# Side Chains at the Interface of a Nanobody and a DUF3024 Domain-Containing Protein

The target is a DUF3024 domain-containing protein from a Deltaproteobacteria bacterium. Both chains are numbered sequentially.

Target sequence: MAAGREGDELMADFTEAYVRRALEPRLRGHGTIEVQQSGPSGFTIIHHYTSEWNGRPVSLPIARLRPNGNMLRLYWKRANGRWAPYQSNGHGQFVDSLDSCLKEIDADRWRCFWG

Starting nanobody, the first incumbent: QVQLQESGGGLVQAGGSLRLSCAASERTPSIIAMGWFRQGPGKEREFAAAISRDGELTYYADSVKGRFTISRDNDKNTVYLQMNSLKPDDTAVYYCAAYLPTLITTKKIEGAFHYWGQGTQVTVSS

Predicted starting complex, target first:
């Protein structure tokens, strides 16, 4: 993380740095996290790692977050490749702060996010 | 609705120090960072410093690095800007602002800062 960055890079870098700090500890050094803008608003979290199967790089989209007011709606990627709303208890959409979304992603209670 | 209230501005001689405070009217879990912008006479508003919610990420504009220190009080949801070695060029209205990730863009500096204070005047005389 480079201290002292200006303007445009601060905004993009700051959200990514925040997400990386929350999620990279669970990786225990296995790859890195990237945040990519997703459409006009919102973002996708991507896990980049080297496959232990064949030694090739993998870029796995693990979660997508979209604005819902001042909060974020959380999505996960199904096996068929389509994004679906995350439902932590099977009831309604998960819409919460970034911190709450990151806790759900990190815990991965339903084996939705990490492949 | 969150309101940001700055305090601590005033008149100080060059070489002096001031400490600005910014308190949020209530906690909001959607805010992941707070920071300071400033607008000097006849200039555009520019970034000065920012700190993450957990206090572990800090950023400074080059013009203030080494002289300004941003910090926060997690219990009170307040951020501070300690300004040392002040110069006449630091004269500006200083604005507190809160960063929301719901407004993310790779190209907009002020676009992700959703809540703004009214500003506090800092005047540095020679």
């Amino acid at each position: 993380m480079a201290a002292g960055r200006e303007g445009d890079e601060l905004m993009a870098d700051f959200t990514e740095a925040y997400v990386r700090r929350a999620l990279e500890p669970r990786l225990r050094g296995h790859g890195t996290i990237e945040v990519q803008q997703s459409g006009p608003s919102g973002f996708t979290i991507i896990h980049h790692y080297t496959s232990e199967w064949n030694g090739r790089p993998v870029s796995l989209p693990i979660a997508r977050l979209r604005p819902n007011g001042n909060m974020l709606r959380l999505y996960w990627k199904r096996a068929n490749g389509r994004w679906a709303p995350y439902q932590s208890n099977g009831h309604g959409q998960f819409v919460d702060s970034l911190d709450s979304c990151l806790k759900e992603i990190d815990a991965d209670r339903w084996r939705c996010f990490w492949g | 609705q969150v309101q940001l209230q700055e305090s601590g501005g005033g008149l100080v001689q060059a070489g002096g120090s001031l400490r600005l405070s910014c308190a949020a009217s209530e906690r909001t879990p959607s805010i992941i960072a707070m920071g300071w912008f400033r607008q000097g006479p006849g200039k555009e508003r520019e970034f000065a410093a920012a700190i993450s919610r957990d206090g572990e990420l800090t950023y400074y504009a080059d013009s203030v690095k080494g002289r300004f220190t941003i910090s926060r009080d997690n219990d009170k949801n307040t951020v501070y800007l300690q300004m040392n070695s002040l110069k006449p060029d630091d004269t500006a209205v200083y604005y507190c602002a809160a960063y929301l990730p719901t407004l993310i863009t790779t190209k907009k500096i002020e676009g992700a800062f959703h809540y703004w204070g009214q500003g506090t005047q800092v005047t540095v005389s020679s």

Every structure and every effect on binding described here is computed, not measured, and may be mistaken.

## Tyr99Ile and Glu110Tyr

Both changes fall in the binder's CDR3. I'd be very thankful if you could tell me whether the Tyr99Ile, Glu110Tyr candidate loses or gains affinity relative to the incumbent.

Prediction: It loses affinity, by a wide margin. In the incumbent, Tyr99 packs against the target's Met11 and Phe14, and its side chain hydrogen-bonds to Thr15 and to the backbone of Met11. Glu110 has no steady contact with the target. The candidate cannot be placed reliably, so its new contacts are unknown. A likely factor is that isoleucine has neither the ring nor the hydroxyl of tyrosine. The incumbent stays.

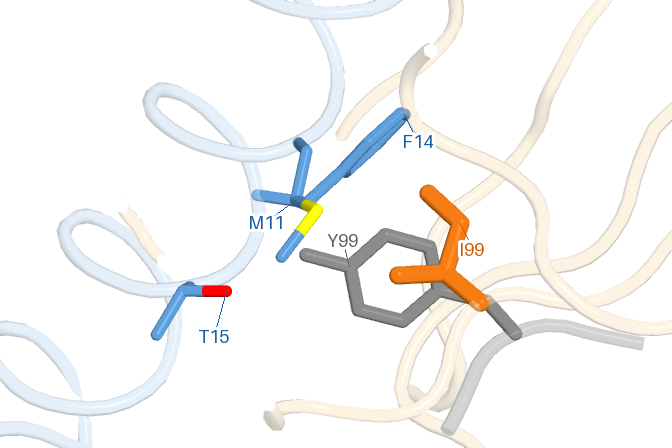
Tyr99Ile in close-up, with the old side chain in gray, the new one in orange and the target's Met11, Phe14 and Thr15 in blue. Dashes in these pictures mark polar contacts in a single prediction; the discussion ignores those that don't recur across predictions.

## Tyr99His and Thr105Tyr

Two more CDR3 positions change together. Tell me plainly whether Tyr99His with Thr105Tyr helps or harms the binder's binding.

Prediction: Harms. His99 still packs on the target's Met11, but the contact with Phe14 and both hydrogen bonds are gone. Tyr105 now packs on Gln37, which Thr105 scarcely reached. The binder also shifts: Ile32 gains Thr15 and Ala50 gains Phe14, while Ser52 loses Tyr18, Leu57 loses Ala17 and Leu100 loses Asn70. The new contacts probably do not repay the lost ones, though the two changes cannot be judged separately. The incumbent stays.

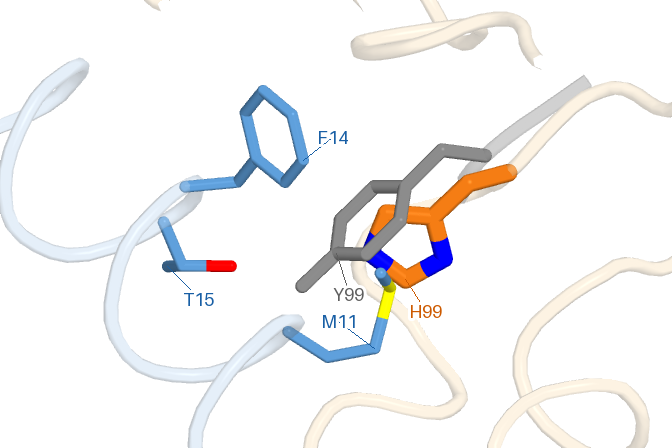
Tyr99His in close-up beside the target's Met11, Phe14 and Thr15.

## Leu57Arg and Ala112Leu

Position 57 is in CDR2 and position 112 in CDR3. Tell me if Leu57Arg plus Ala112Leu compromises binding.

Prediction: Yes, binding is badly compromised. Leu57 in the incumbent packs among the target's Phe14, Ala17, Tyr18 and Arg21, and Ala112 packs on Met11. No dependable model of the candidate emerges, so what the new side chains touch is an open question. Arginine at 57 would bring a positive charge close to the target's own Arg21, which may be part of the trouble. The incumbent stays.

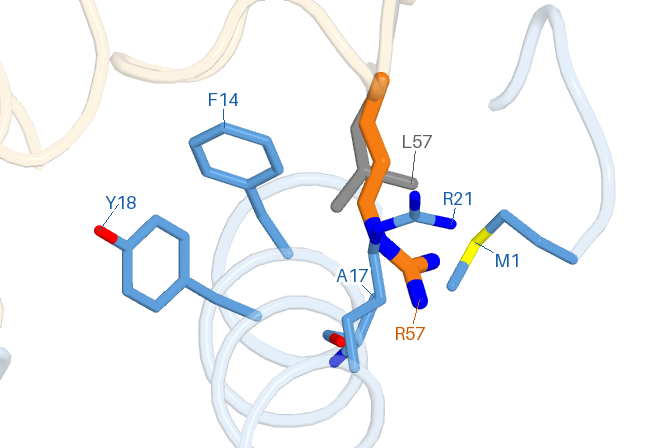
Leu57Arg in close-up, with the variant laid onto the earlier design's pose and the target's Met1, Phe14, Ala17, Tyr18 and Arg21 drawn.

## Tyr59Gly and Tyr115Thr

One tyrosine is lost from CDR2 and another from CDR3. I'm curious, and would appreciate your insight, about whether Tyr59Gly with Tyr115Thr leaves the target bound more firmly than the incumbent does.

Prediction: No, about as firmly. Tyr59 packs on the target's Leu10 and Phe14, whereas Gly59 only grazes Leu10. Tyr115 hydrogen-bonds to Asn70, and Thr115 has no steady contact. Ser30, Phe47 and Ser52 each lose a contact as well. In the shifted pose, Ala50 gains Phe14, Arg53 gains Tyr18 and Leu57 gains Asp13, which may offset the losses. With no gain, neither change is kept.

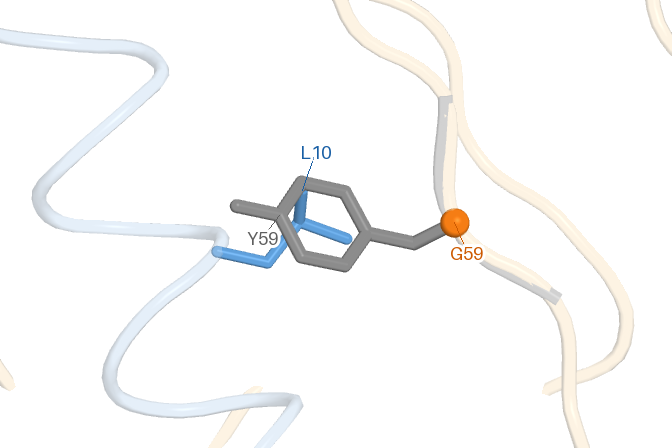
Tyr59Gly in close-up near the target's Leu10, with the old binder laid onto the new pose.

## Glu56Gly and Ile109Val

The first change is in CDR2, the second in CDR3. I'd be very thankful if you could tell me whether the Glu56Gly, Ile109Val candidate loses or gains affinity relative to the incumbent.

Prediction: It gains affinity. This happens although Glu56 gives up a salt bridge with the target's Arg21, which Gly56 hardly meets. In the new model the binder's Asp54 forms a salt bridge with Arg21, so that charge is still answered. Ile109 packs on Gly7 and its backbone hydrogen-bonds to Asp8; Val109 packs on Leu10 and Met11 instead. Which change deserves the credit is unresolved. Both are carried forward in the new incumbent.

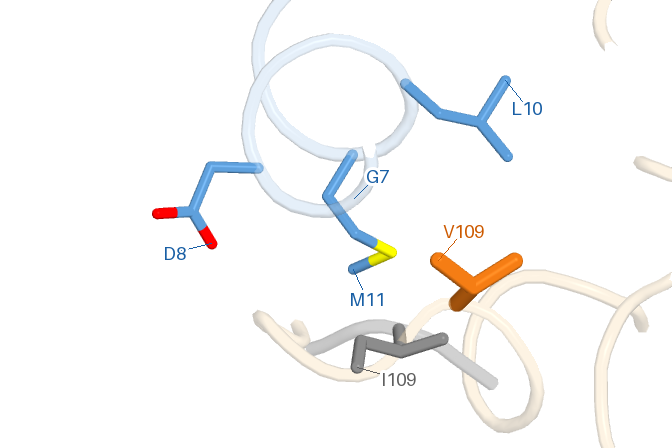
Ile109Val in close-up with the target's Gly7, Asp8, Leu10 and Met11.

## Asp54Asn, Gly56Leu and Tyr99Phe

Two changes sit in CDR2 and one in CDR3. Tell me plainly whether Asp54Asn, Gly56Leu and Tyr99Phe together help or harm the binder's binding.

Prediction: Harm, severely. Asp54 loses its salt bridge with the target's Arg21, since asparagine carries no charge, and Asn54 finds no steady contact. Leu56 does pack on Arg21. Tyr99 had packed on Phe14 and hydrogen-bonded to Thr15; Phe99 packs on Met11 instead. Thr102 also loses Leu72 as the pose moves. The missing charge pair is a plausible contributor, but three changes came at once. The incumbent stays.

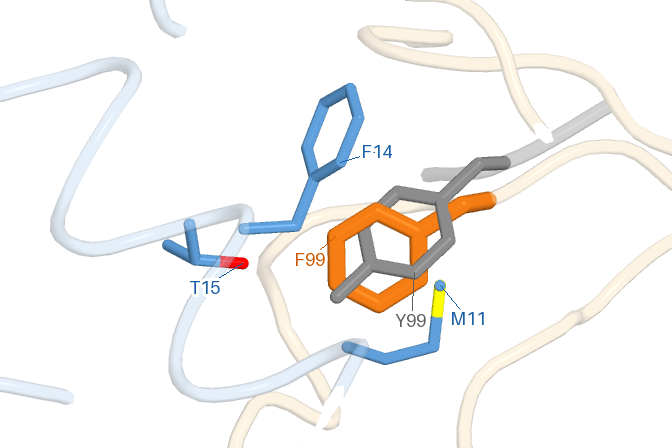
Tyr99Phe in close-up beside the target's Met11, Phe14 and Thr15.

## Thr105Arg and Thr106Val

These neighbors are both in CDR3. Tell me if Thr105Arg with Thr106Val compromises binding.

Prediction: No, binding is essentially intact. Thr105 packs on the target's Ser41 and Thr106 makes only a marginal contact with Met11; neither replacement holds a steady contact. The pose shifts, with Leu103 gaining Gln37 while Thr102 loses Leu72 and Ile104 loses Thr15. The original threonines touch little here, which may be why replacing them costs little. As there is no improvement, the incumbent stays.

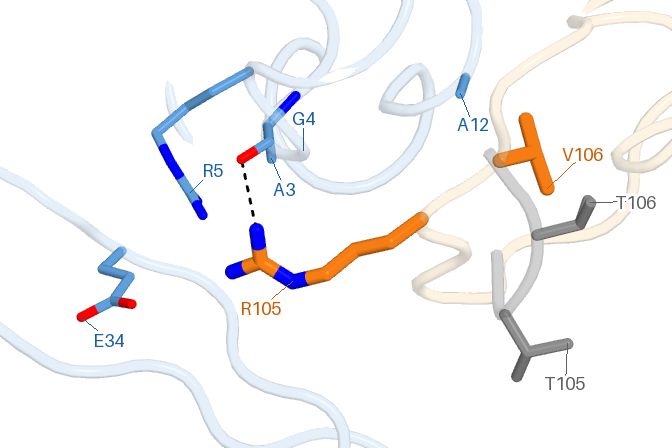
Thr105Arg and Thr106Val in close-up, with the old binder laid onto the new pose and the target's Ala3, Gly4, Arg5, Ala12 and Glu34 drawn.

## Leu100Tyr and Thr105Ser

Both positions belong to CDR3. I'm curious, and would appreciate your insight, about whether Leu100Tyr with Thr105Ser leaves the target bound more firmly than the incumbent does.

Prediction: No, far less firmly. Yet Tyr100 keeps Leu100's packing on the target's Asn70 and adds side-chain hydrogen bonds to the backbone of Gly69 and Met71. Ser105 trades Ser41 for a hydrogen bond to Asp8. Pro29 and Ser30 gain contacts too, with Met71 and the backbone of Asn70. Against this, Thr102 loses Leu72 and Tyr115 loses its hydrogen bond to Asn70. The contacts do not account for so large a drop. The incumbent stays.

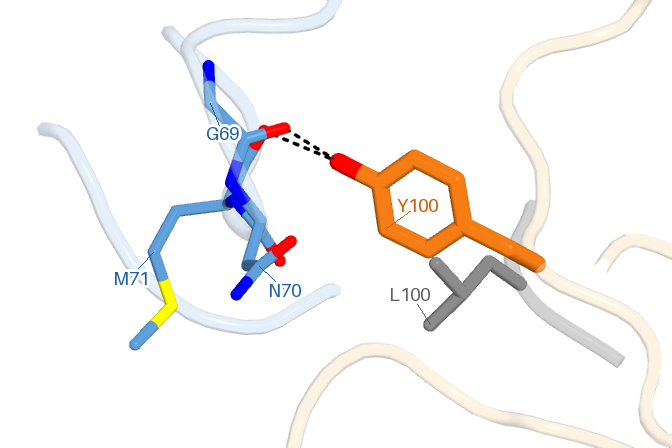
Leu100Tyr in close-up with the target's Gly69, Asn70 and Met71.

## Leu57Ile, Tyr99Val and Pro101Leu

One CDR2 change joins two in CDR3. I'd be very thankful if you could tell me whether the Leu57Ile, Tyr99Val, Pro101Leu candidate loses or gains affinity relative to the incumbent.

Prediction: It loses a great deal of affinity. The incumbent's Leu57 packs on the target's Phe14, Ala17, Tyr18 and Arg21; Tyr99 packs on Phe14 and hydrogen-bonds to Thr15; Pro101 packs on Leu98. The model of the candidate is too uncertain to show what replaces these. Valine can supply neither the ring nor the hydroxyl of Tyr99, a possible part of the loss. The incumbent stays.

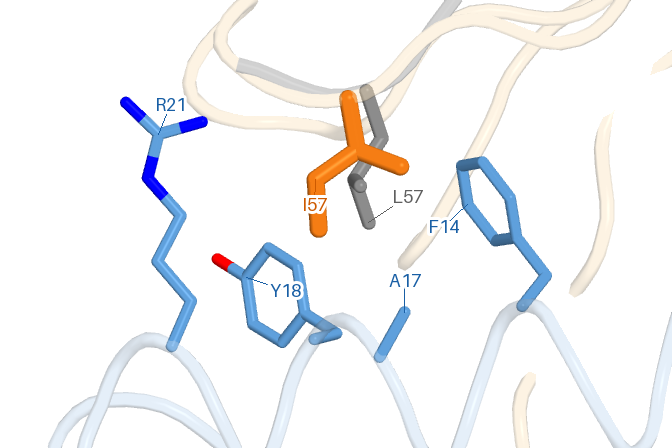
Leu57Ile in close-up among the target's Phe14, Ala17, Tyr18 and Arg21.

## Tyr59Thr and Tyr99Arg

A CDR2 tyrosine and a CDR3 tyrosine change together. Tell me plainly whether Tyr59Thr with Tyr99Arg helps or harms the binder's binding.

Prediction: Harms, and greatly. Thr59 keeps Leu10 of the target but loses Phe14. Arg99 keeps a hydrogen bond to Thr15 and packs on Met11, but it too leaves Phe14. In the altered pose Ala50 reaches Phe14, Pro29 reaches Met71, and Ser30 exchanges Asn70 for the backbone of Leu98; Ile32 loses Leu98 and Ser52 loses Tyr18. Losing two aromatic rings beside Phe14 may matter here. The incumbent stays.

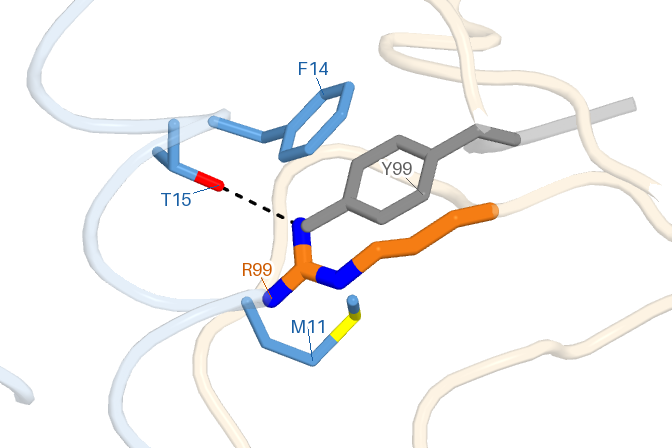
Tyr99Arg in close-up with the target's Met11, Phe14 and Thr15.

## Leu103Arg, Ile104Leu and Phe113Tyr

All three positions are in CDR3. Tell me if Leu103Arg, Ile104Leu and Phe113Tyr together compromise binding.

Prediction: They don't; they strengthen it. Leu103 has no steady contact in the incumbent, while Arg103 hydrogen-bonds to the target's Asn70. Leu104 packs on Thr15, just as Ile104 did. Position 113 has no steady contact before or after. Pro29 also gains packing on Ser97. The polar reach of Arg103 toward Asn70 is the clearest new feature, but nothing isolates its share. All three changes are carried forward.

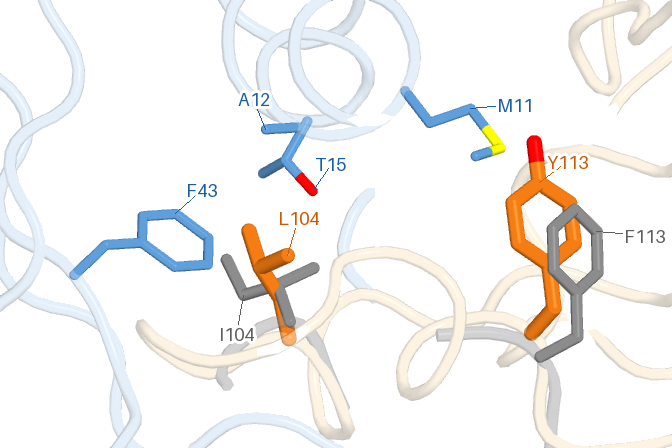
Ile104Leu and Phe113Tyr in close-up with the target's Met11, Ala12, Thr15 and Phe43.

## Ile32Tyr, Ile51Ser and Tyr59Val

The first change is in CDR1, the other two in CDR2. I'm curious, and would appreciate your insight, about whether Ile32Tyr, Ile51Ser and Tyr59Val leave the target bound more firmly than the incumbent does.

Prediction: No, far less firmly. Ile32 packs on the target's Phe14, Tyr18 and Leu98, Tyr59 packs on Phe14, and Ile51 makes only a fringe contact with Phe14. The candidate's placement is too doubtful to read new contacts from. Tyrosine is bulkier than isoleucine and may not fit where Ile32 sits, though the other changes could be as much to blame. The incumbent stays.

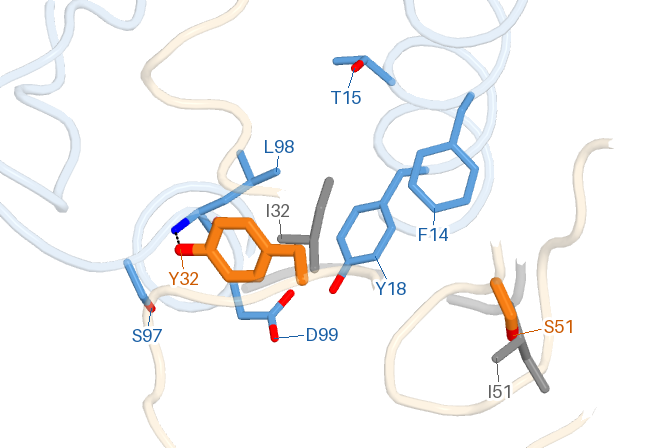
Ile32Tyr and Ile51Ser in close-up near the target's Phe14, Thr15, Tyr18, Ser97, Leu98 and Asp99.

## Arg53Trp, Leu100Ser and Leu104Val

Position 53 is in CDR2; the others are in CDR3. I'd be very thankful if you could tell me whether the Arg53Trp, Leu100Ser, Leu104Val candidate loses or gains affinity relative to the incumbent.

Prediction: It loses affinity heavily. Arg53 forms a salt bridge with the target's Asp99; Trp53, which has no charge to offer, merely brushes Tyr18. Ser100 loses packing on Asn70, and Val104 loses packing on Thr15. As the pose shifts, Asp54 adds packing on Arg21, but Ser30 loses Asn70, and Ser52 and Leu57 both lose Tyr18. Loss of the charge pair probably contributes, alongside the shorter side chains. The incumbent stays.

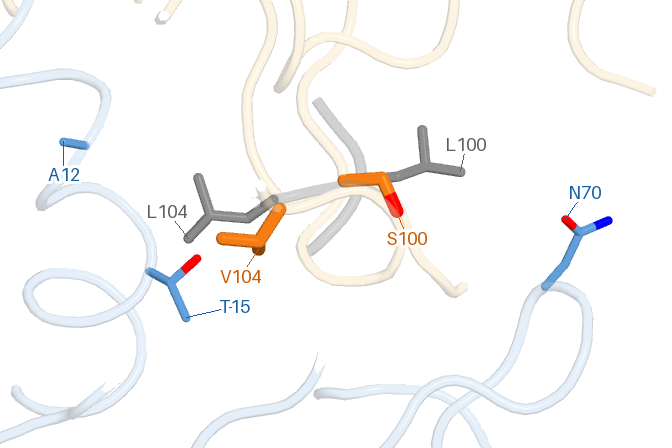
Leu104Val and Leu100Ser in close-up with the target's Ala12, Thr15 and Asn70.

## Pro29Gly and Thr102Ala

One change is in CDR1, the other in CDR3. Tell me plainly whether Pro29Gly with Thr102Ala helps or harms the binder's binding.

Prediction: Harms, by a large amount. Pro29 gives up packing on the target's Ser97, although Gly29 gains backbone hydrogen bonds with Asn70 and Leu98. Thr102 packs on Pro67, Asn70, Met71 and Leu72; Ala102 packs only on Gln37. Elsewhere Ser30 and Ile32 pick up contacts, but Tyr99 loses its hydrogen bond to Thr15 and Pro101 loses Leu98. Alanine's smaller side chain may hold less of this surface. The incumbent stays.

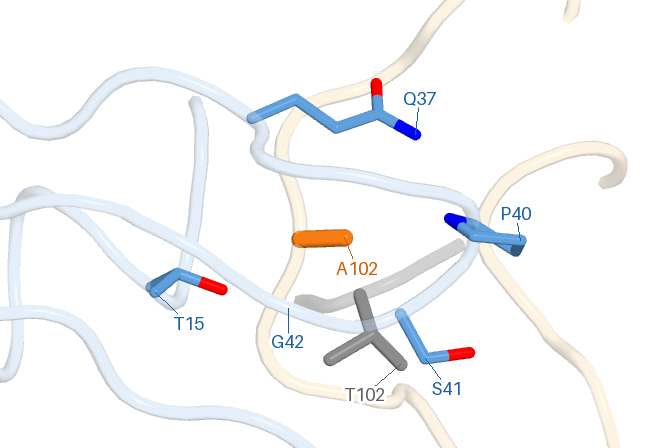
Thr102Ala in close-up, with the old binder laid onto the new pose and the target's Thr15, Gln37, Pro40, Ser41 and Gly42 drawn.

## Leu57Tyr and Thr102Leu

CDR2 and CDR3 each receive a larger side chain. Tell me if Leu57Tyr with Thr102Leu compromises binding.

Prediction: Yes, binding is severely compromised. Leu57 packs on the target's Ala17, Tyr18 and Arg21, and Thr102 on Pro67, Asn70, Met71 and Leu72. The prediction gives no trustworthy arrangement for the candidate. Crowding is a reasonable suspicion, but it cannot be the whole story at position 57, where isoleucine, no larger than leucine, also appeared in a losing combination. The incumbent stays.

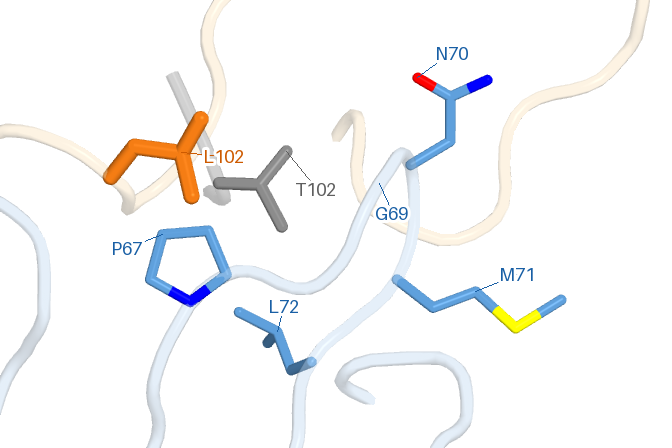
Thr102Leu in close-up with the target's Pro67, Gly69, Asn70, Met71 and Leu72.

## Ser30Lys, Asp54Glu and Tyr115Asp

These changes touch CDR1, CDR2 and CDR3 in turn. I'm curious, and would appreciate your insight, about whether Ser30Lys, Asp54Glu and Tyr115Asp leave the target bound more firmly than the incumbent does.

Prediction: No, far less firmly. Ser30 packs on the target's Asn70, Tyr115 hydrogen-bonds to the same residue, and Asp54 forms a salt bridge with Arg21. How the candidate sits on the target is left unsettled. Glu54 keeps the negative charge, so lost charge cannot explain the result at that position; its greater length may be a poorer fit. The incumbent stays.

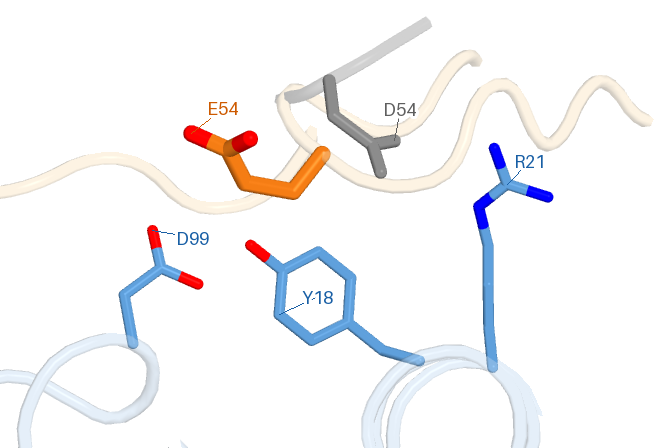
Asp54Glu in close-up, with the variant laid onto the earlier design's pose and the target's Tyr18, Arg21 and Asp99 drawn.

## The Final Design

The best design carries Glu56Gly, Ile109Val, Leu103Arg, Ile104Leu and Phe113Tyr. It is predicted to bind far better than the starting nanobody, with moderate confidence in its modelled interface.

Final sequence: QVQLQESGGGLVQAGGSLRLSCAASERTPSIIAMGWFRQGPGKEREFAAAISRDGGLTYYADSVKGRFTISRDNDKNTVYLQMNSLKPDDTAVYYCAAYLPTRLTTKKVEGAYHYWGQGTQVTVSS

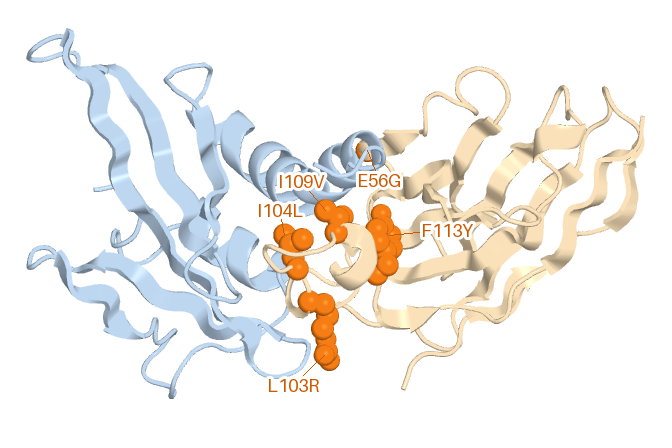
The whole final complex, with the target in pale blue, the binder in pale orange and the side chains that differ from the start as orange spheres.

## What This Target Wants from a Binder

The predictions favor a binder that covers the target's helical surface around Phe14, Tyr18 and Arg21 and also reaches the loop at Asn70. Most changes came in groups, so these lessons describe patterns, not proven single causes.

At position 99, keep tyrosine: its ring meets Phe14 and its hydroxyl suits Thr15. Isoleucine, histidine, phenylalanine, valine and arginine all appeared in losing candidates. At 57, keep leucine, since arginine, isoleucine and tyrosine fared no better. Ile32 offers a compact greasy contact to Phe14, Tyr18 and Leu98, and tyrosine there is a risk.

Charge needs matching. Asp54 faces Arg21 and Arg53 faces Asp99; neutral replacements at either site came with large losses, as did the longer glutamate at 54. Glycine at 56 is compatible with a better design, even without Glu56's salt bridge.

Around Asn70, the predictions favor Leu100, Thr102 and Arg103. Both smaller and larger side chains at 102 accompanied large losses, as did tyrosine and serine at 100. Leucine at 104 and valine at 109 belong to improved combinations, though their separate value is unknown.

Some sites remain open. Tyr59Gly and Tyr115Thr together were tolerated, but other changes at both positions appeared in losing groups. Position 105 gave mixed results, and its contacts are modest. Above all, avoid judging a change by its count of new contacts: Leu100Tyr with Thr105Ser gained several and was still predicted to bind far less well.